Q: What is the target?

A: G2/mitotic-specific cyclin-B3 from Neoptera, possibly just one domain of it. The binder is an 88-residue minibinder, and these are the sequences.

Target: MEINLLKVCDFDLGIPLSYRFLRRYARCAKVTMPVLTLARYILEYSLMDYATVSILDSKLAAASLYLALQMKKIGGWNETLQFYSGYRLEHIMSTVHLLNNGLHRKPREQLSTVRNKYSHKIFFEVAKTPLITNELLKP

Starting binder: SPEDEAERRRKRRDLIKFLKRLAFVLKNPLDFLIFKGIISEPEMKAKLSEFIRKARANLAALGNKSPEALADAMLEVYDEIIEEVKNQ

This is the structural model for those sequences.
Amino acid sequence: MEINLLKVCDFDLGIPLSYRFLRRYARCAKVTMPVLTLARYILEYSLMDYATVSILDSKLAAASLYLALQMKKIGGWNETLQFYSGYRLEHIMSTVHLLNNGLHRKPREQLSTVRNKYSHKIFFEVAKTPLITNELLKP
Amino acid sequence: SPEDEAERRRKRRDLIKFLKRLAFVLKNPLDFLIFKGIISEPEMKAKLSEFIRKARANLAALGNKSPEALADAMLEVYDEIIEEVKNQ
């Protein structure tokens, strides 16, 4: 029975539901690959934080994408994203702040591997993107 | 009591969800290391099996330790596995 958790964790689809939501939002809103990649980094980073386990996967994905758009200085939560995600910006902002606080905390050793991966040029070096303060993340 | 049992079930469900996330996140950097030729697929599968074995032991300790403490312990296992690969 040692492999039962592995089967649950590594079945055919394999991808956390939040990643599927994120891909859908990015496709529908025609988000560029560098922005999507930054959002994936933020999301992957958040999955290692037990505080996020109770957050709806769709909301976690929406918040990750919004934070990426803000960090890249590209824009806000437009009507297209609101339509396809089902979230108004005000509904995801507390999650956005939680994710941003996580990025500002002193790096744990466990997170260095994720950061190193997303610092490679094939991932557009998104882990090197300058952080943004919560005060600048206006709804 | 029914409330205590429901809370225990919720804690277990949340911890399992977190451990699934951590296994996926662990597989991601290991797949990247395979792509770079640093480890082989059999080595990656062995490391994932080690993680799962420890995760099952960790779940069995639920009730004696909080879900947060058990999550932290599994984060340490994650880091140990990655450091082993980087140092081989």

Q: Where does the binder sit?

A: Mainly its first and third helices lie across a patch of target helices and loops. There the target offers nonpolar surface at Leu47, Met48, Tyr50 and Val53, acidic groups at Glu44 and Asp57, and a polar stretch around Gln110 and Thr113. The structures and outcomes here are all model predictions, untested by experiment. Each mutant is compared with the parent, the best binder up to that point.

Q: Can I order phenylalanine 32 to tyrosine without worrying about losing binding?

A: Yes, binding is predicted to hold steady. Phe32, in helix 1, rests against the target's His120, Ile122 and Phe123, whereas tyrosine only grazes His120. Elsewhere, the binder's Asp79 comes near the similarly charged Glu109 of the target. The contacts don't explain why these setbacks cost so little. Phe32 stays.

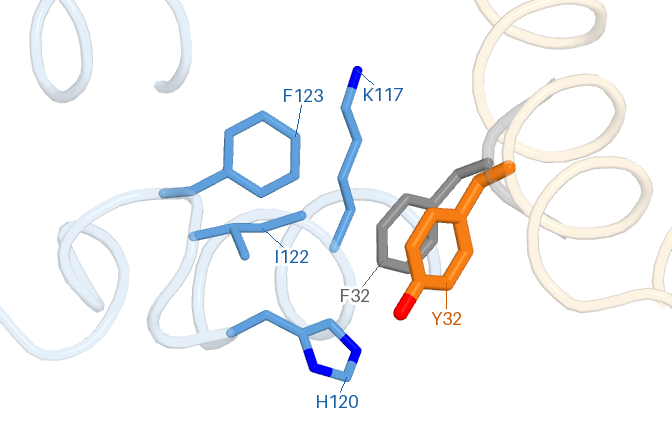
Phenylalanine 32 to tyrosine near the target's His120, Ile122 and Phe123, with the old side chain gray, the new one orange and target residues blue. Throughout, dashed lines are the polar contacts of just the one model drawn; a bond that most other predictions lack is treated as absent in the text.

Q: What does phenylalanine 24 to tryptophan do to the binder's affinity for the target?

A: It raises the predicted affinity. Phe24, in helix 1, lies against the target's Ile15, Pro16 and Tyr19. Tryptophan keeps Pro16 and Tyr19 but leaves Ile15, so new partners don't account for the gain. Its broader ring may cover the proline and tyrosine better, since both pair well with flat aromatic faces. This mutant becomes the parent.

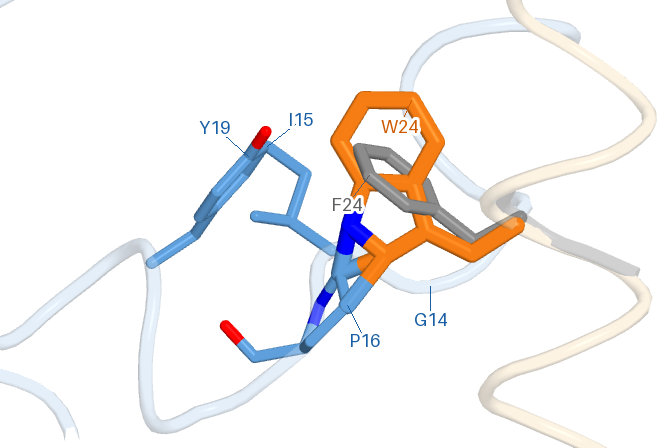
Phenylalanine 24 to tryptophan beside the target's Ile15, Pro16 and Tyr19.

Q: Is binding lost with leucine 75 to glutamine?

A: Yes, predicted binding declines. Leu75, in helix 3, sits against the target's Met48 and Gln110. Glutamine still touches Gln110, but swaps the nonpolar contact with Met48 for a hydrogen bond to its backbone. That bond probably doesn't repay the cost of taking an amide out of water and giving up leucine's greasy surface. Leu75 stays.

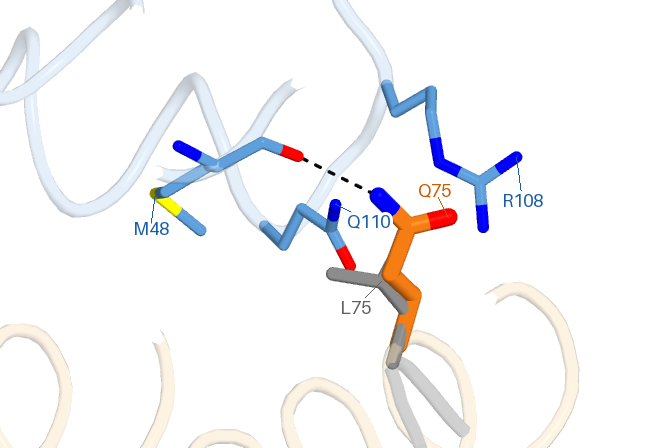
Leucine 75 to glutamine with the target's Met48, Arg108 and Gln110.

Q: What happens to binding of the target when the binder carries proline 29 to threonine?

A: Binding is predicted to improve. Pro29, in helix 1, leans on the target's Thr113, while threonine only brushes Thr113 and Val114. The gains lie elsewhere: the binder's Trp24 reaches the target's Arg40, its Phe32 meets Lys117, and its Leu75 backbone hydrogen-bonds to Gln110. The binder's Lys17 does lose a hydrogen bond to the target's Val53 backbone.

Proline is rigid and lacks the backbone NH that helices use, so replacing it may let the binder settle more comfortably. This mutant, with Trp24 and Thr29, is the new parent.

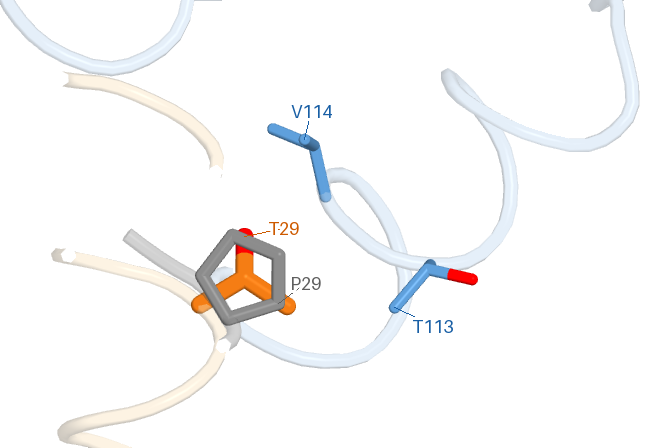
Proline 29 to threonine next to the target's Thr113 and Val114.

Q: Tell me what aspartate 79 to asparagine does to affinity for the target.

A: It leaves predicted affinity unchanged. Asp79, in helix 3, touches the target's Glu109 and Gln110 and hydrogen-bonds to Gln110, including its backbone. Asparagine touches both but bonds to Glu109 instead, and the binder's Arg56 gains a salt bridge to the target's Asp10. The exchange appears even, and Asp79 stays.

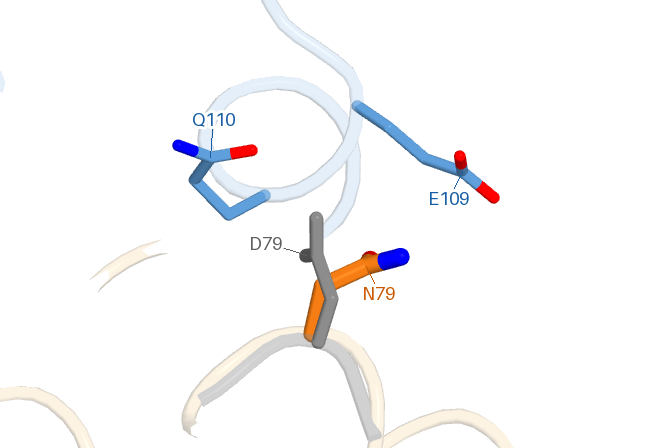
Aspartate 79 to asparagine beside the target's Glu109 and Gln110.

Q: Say we engineer lysine 20 to glutamate into the binder. Gain, loss, or no real change in binding?

A: No real change is predicted. Lys20, in helix 1, touches the target's Phe11 and hydrogen-bonds to the Asp10 backbone. Glutamate keeps Phe11 and moves to Asp12, bonding to its backbone. The binder's Ile16 also meets Phe11, and its Arg56 pairs with Asp10. This loop seems to accommodate either charge, and Lys20 is retained.

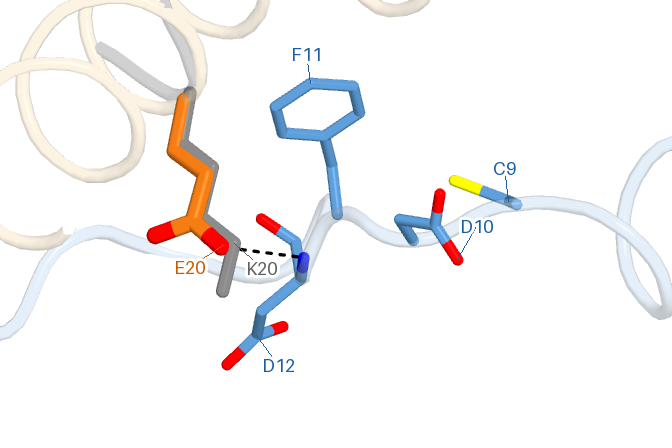
Lysine 20 to glutamate near the target's Asp10, Phe11 and Asp12.

Q: Can I order glutamate 83 to arginine without putting binding at risk?

A: Yes, binding is expected to stay about the same. Glu83, in helix 3, sits near the target's Glu109, negative beside negative. Arginine turns that into a salt bridge, while the binder's Phe18 loses touch with the target's Asp49. Water may screen the charges here enough that neither pairing matters much. Glu83 stays.

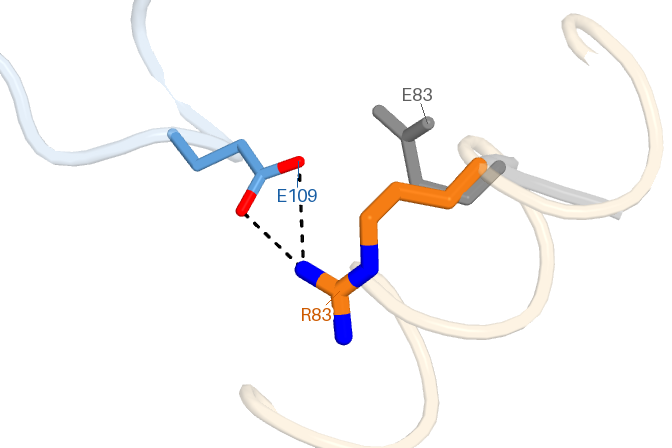
Glutamate 83 to arginine opposite the target's Glu109.

Q: What does tyrosine 78 to phenylalanine do to affinity?

A: Nothing meaningful, by the prediction. Either ring at this helix 3 position lies against the target's Met48 and Gln110. That suggests the ring supplies the contact and the hydroxyl is dispensable. The parent keeps Tyr78.

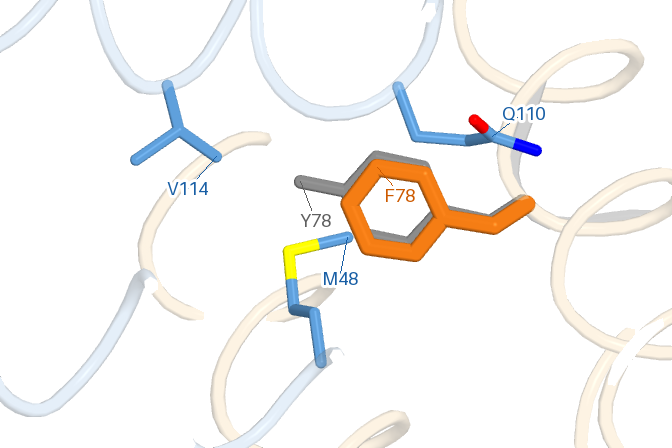
Tyrosine 78 to phenylalanine with the target's Met48, Gln110 and Val114.

Q: Is binding lost with leucine 59 to isoleucine?

A: No, it's preserved in the model. Leu59, in helix 2, touches the target's Phe11, while isoleucine, branching nearer the backbone, makes no lasting contact. Other binder residues also surround Phe11 in the parent, which may make this one expendable. Leu59 remains.

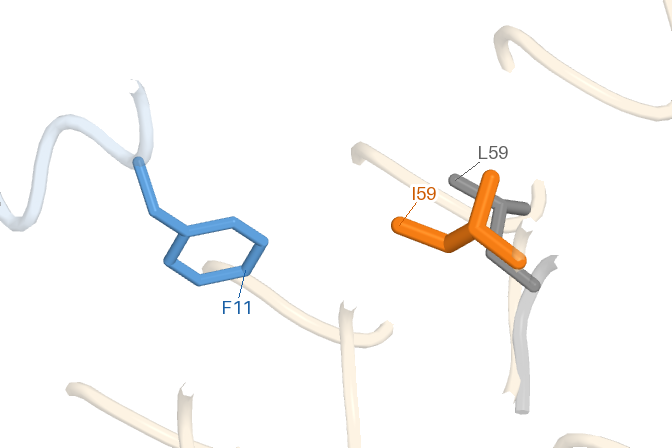
Leucine 59 to isoleucine near the target's Phe11.

Q: What happens to binding when the binder carries asparagine 28 to serine?

A: Predicted binding stays level. In the parent, Asn28 of helix 1 only skims the target's Arg40, Glu44 and Lys117. Serine hydrogen-bonds to Arg40 and Lys117, but such long, flexible side chains bond readily with water too, so the net benefit may be small. Asn28 stays.

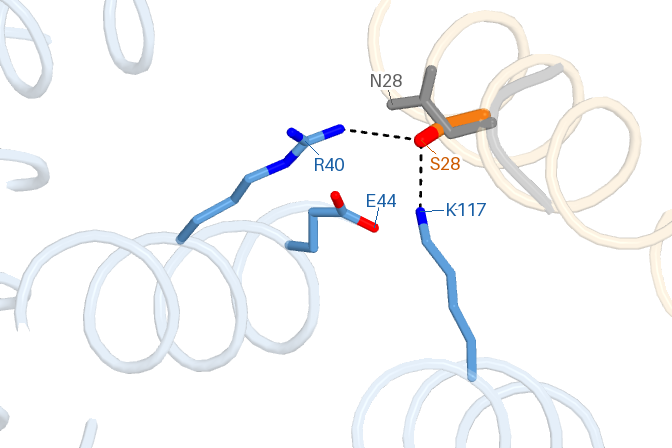
Asparagine 28 to serine among the target's Arg40, Glu44 and Lys117.

Q: Tell me what lysine 20 to glycine does to affinity.

A: It leaves computed affinity about where it is. Lysine's hold on the target's Phe11 and the Asp10 backbone gives way to faint contact with Phe11 and Asp12. With glutamate also tolerated, this side chain seems to contribute little. Lys20 stays.

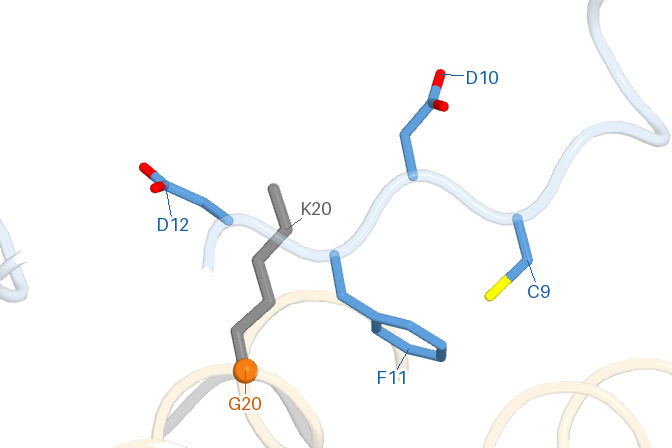
Lysine 20 to glycine beside the target's Asp10, Phe11 and Asp12.

Q: Say we put in aspartate 72 to asparagine. Gain, loss, or no real change?

A: No real change in predicted binding. Asp72, in helix 3, forms a salt bridge with Arg108 on a target loop, and neutral asparagine has no stable partner. The bridge is probably worth little more than hydrating the two charges separately. Asp72 is kept.

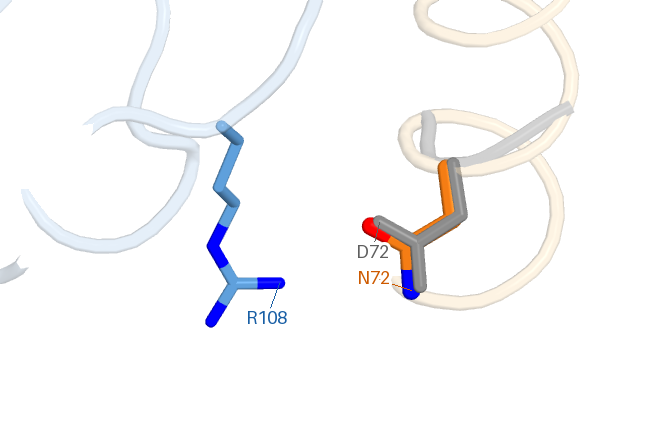
Aspartate 72 to asparagine facing the target's Arg108.

Q: Can I order isoleucine 52 to lysine without worrying about losing binding?

A: Yes, the model expects binding to hold. In the parent, Ile52 of helix 2 makes only glancing contact with the target's Phe11 and Leu13, and lysine makes none that persists. There is apparently little to lose at this margin. Ile52 stays.

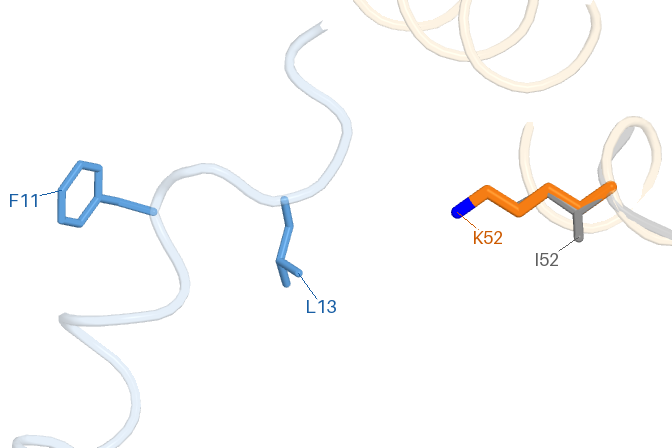
Isoleucine 52 to lysine near the target's Phe11 and Leu13.

Q: What does phenylalanine 18 to tyrosine do to the binder's affinity?

A: Predicted affinity holds steady. Phe18, in helix 1, nestles against the target's Met48, Asp49 and Tyr50. Tyrosine keeps Met48 and Tyr50, drops Asp49 and hydrogen-bonds to the Met48 backbone. The shared ring probably matters more than the added bond. Phe18 remains.

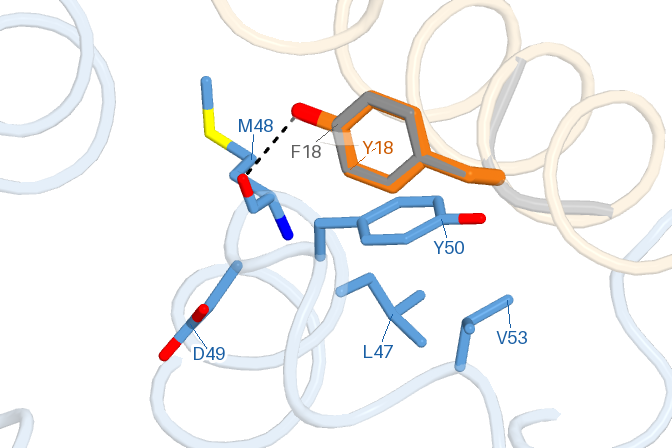
Phenylalanine 18 to tyrosine with the target's Met48, Asp49 and Tyr50.

Q: Is binding lost with glutamate 83 to tryptophan?

A: No, it's predicted to be preserved. Tryptophan removes the negative charge near the target's Glu109 but finds nothing to rest on. Acidic, basic and aromatic residues all fare alike here, suggesting the position lies outside the working interface. Glu83 stays.

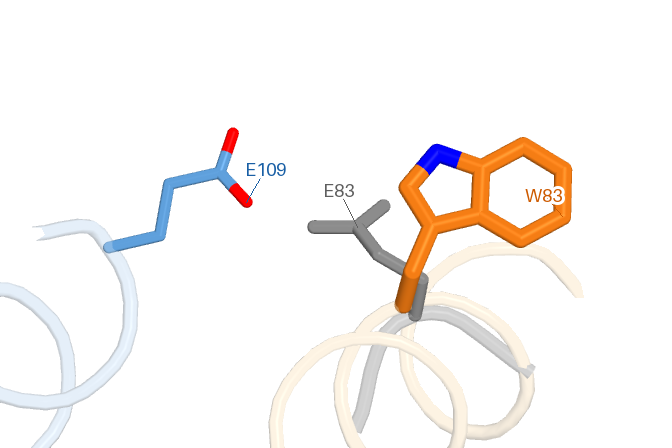
Glutamate 83 to tryptophan near the target's Glu109.

Q: What happens to binding with glutamate 68 to lysine?

A: It stays level in the prediction. Both residues, in helix 3, lie against the target's Tyr50. Each has a nonpolar stalk that can rest on a ring, which may be why the charge at the tip makes no difference. Glu68 is retained.

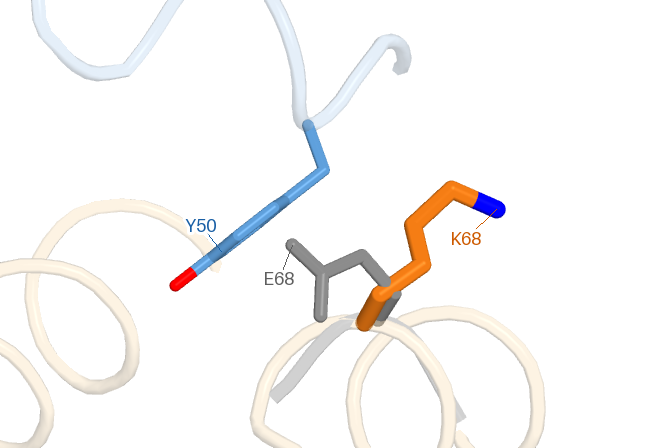
Glutamate 68 to lysine against the target's Tyr50.

Q: Tell me what aspartate 79 to glutamine does to affinity.

A: It leaves it essentially unchanged in the model. Glutamine still touches the target's Glu109 and Gln110 but loses aspartate's hydrogen bonds to Gln110, while the binder's Glu76 gains one there. As with asparagine, the polar contacts seem to rearrange at little cost. Asp79 stays.

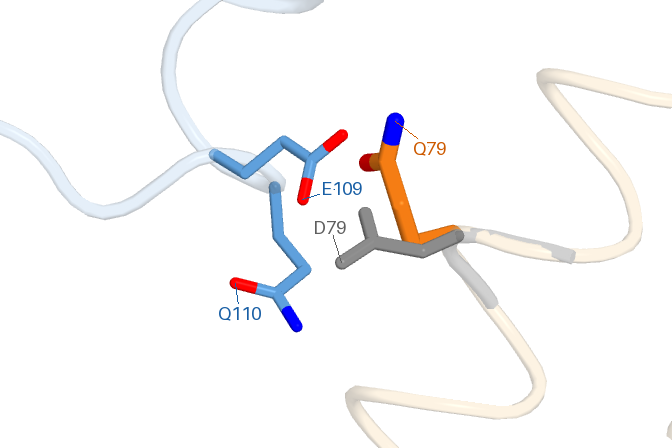
Aspartate 79 to glutamine beside the target's Glu109 and Gln110.

Q: Which design is best overall?

A: The one combining phenylalanine 24 to tryptophan with proline 29 to threonine. It is predicted to bind far better than the starting binder, and its interface is modelled with confidence.

Final binder: SPEDEAERRRKRRDLIKFLKRLAWVLKNTLDFLIFKGIISEPEMKAKLSEFIRKARANLAALGNKSPEALADAMLEVYDEIIEEVKNQ

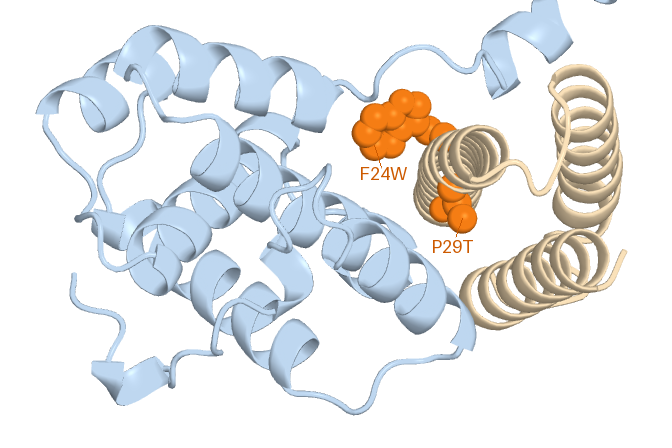
The final complex, with the target pale blue, the binder pale orange and the side chains that differ from the start as orange spheres.

Q: So what does this target want from a binder?

A: The predictions favor nonpolar and aromatic cover around the target's Met48, supplied by the binder's Phe18, Leu22, Val25 and Tyr78. Either phenylalanine or tyrosine serves at 18 and 78, while nearby position 75 prefers leucine to polar glutamine. At 24 they favor tryptophan, which ends up against the target's Pro16, Tyr19, Arg40, Glu44 and Leu47. At 29 they favor threonine over proline, possibly for the backbone's sake.

The binder's Lys17 and Arg21 form salt bridges to the target's Asp57, so positive charge looks suitable there, though neither position is varied, nor are 22 and 25. Positions 20, 28, 32, 52, 59, 68, 72, 79 and 83 accept the replacements tried without a predicted gain.

The predictions argue against restoring proline at 29, trading nonpolar contact at 75 for a hydrogen bond, or counting on an extra hydrogen bond or salt bridge at the edges to strengthen binding.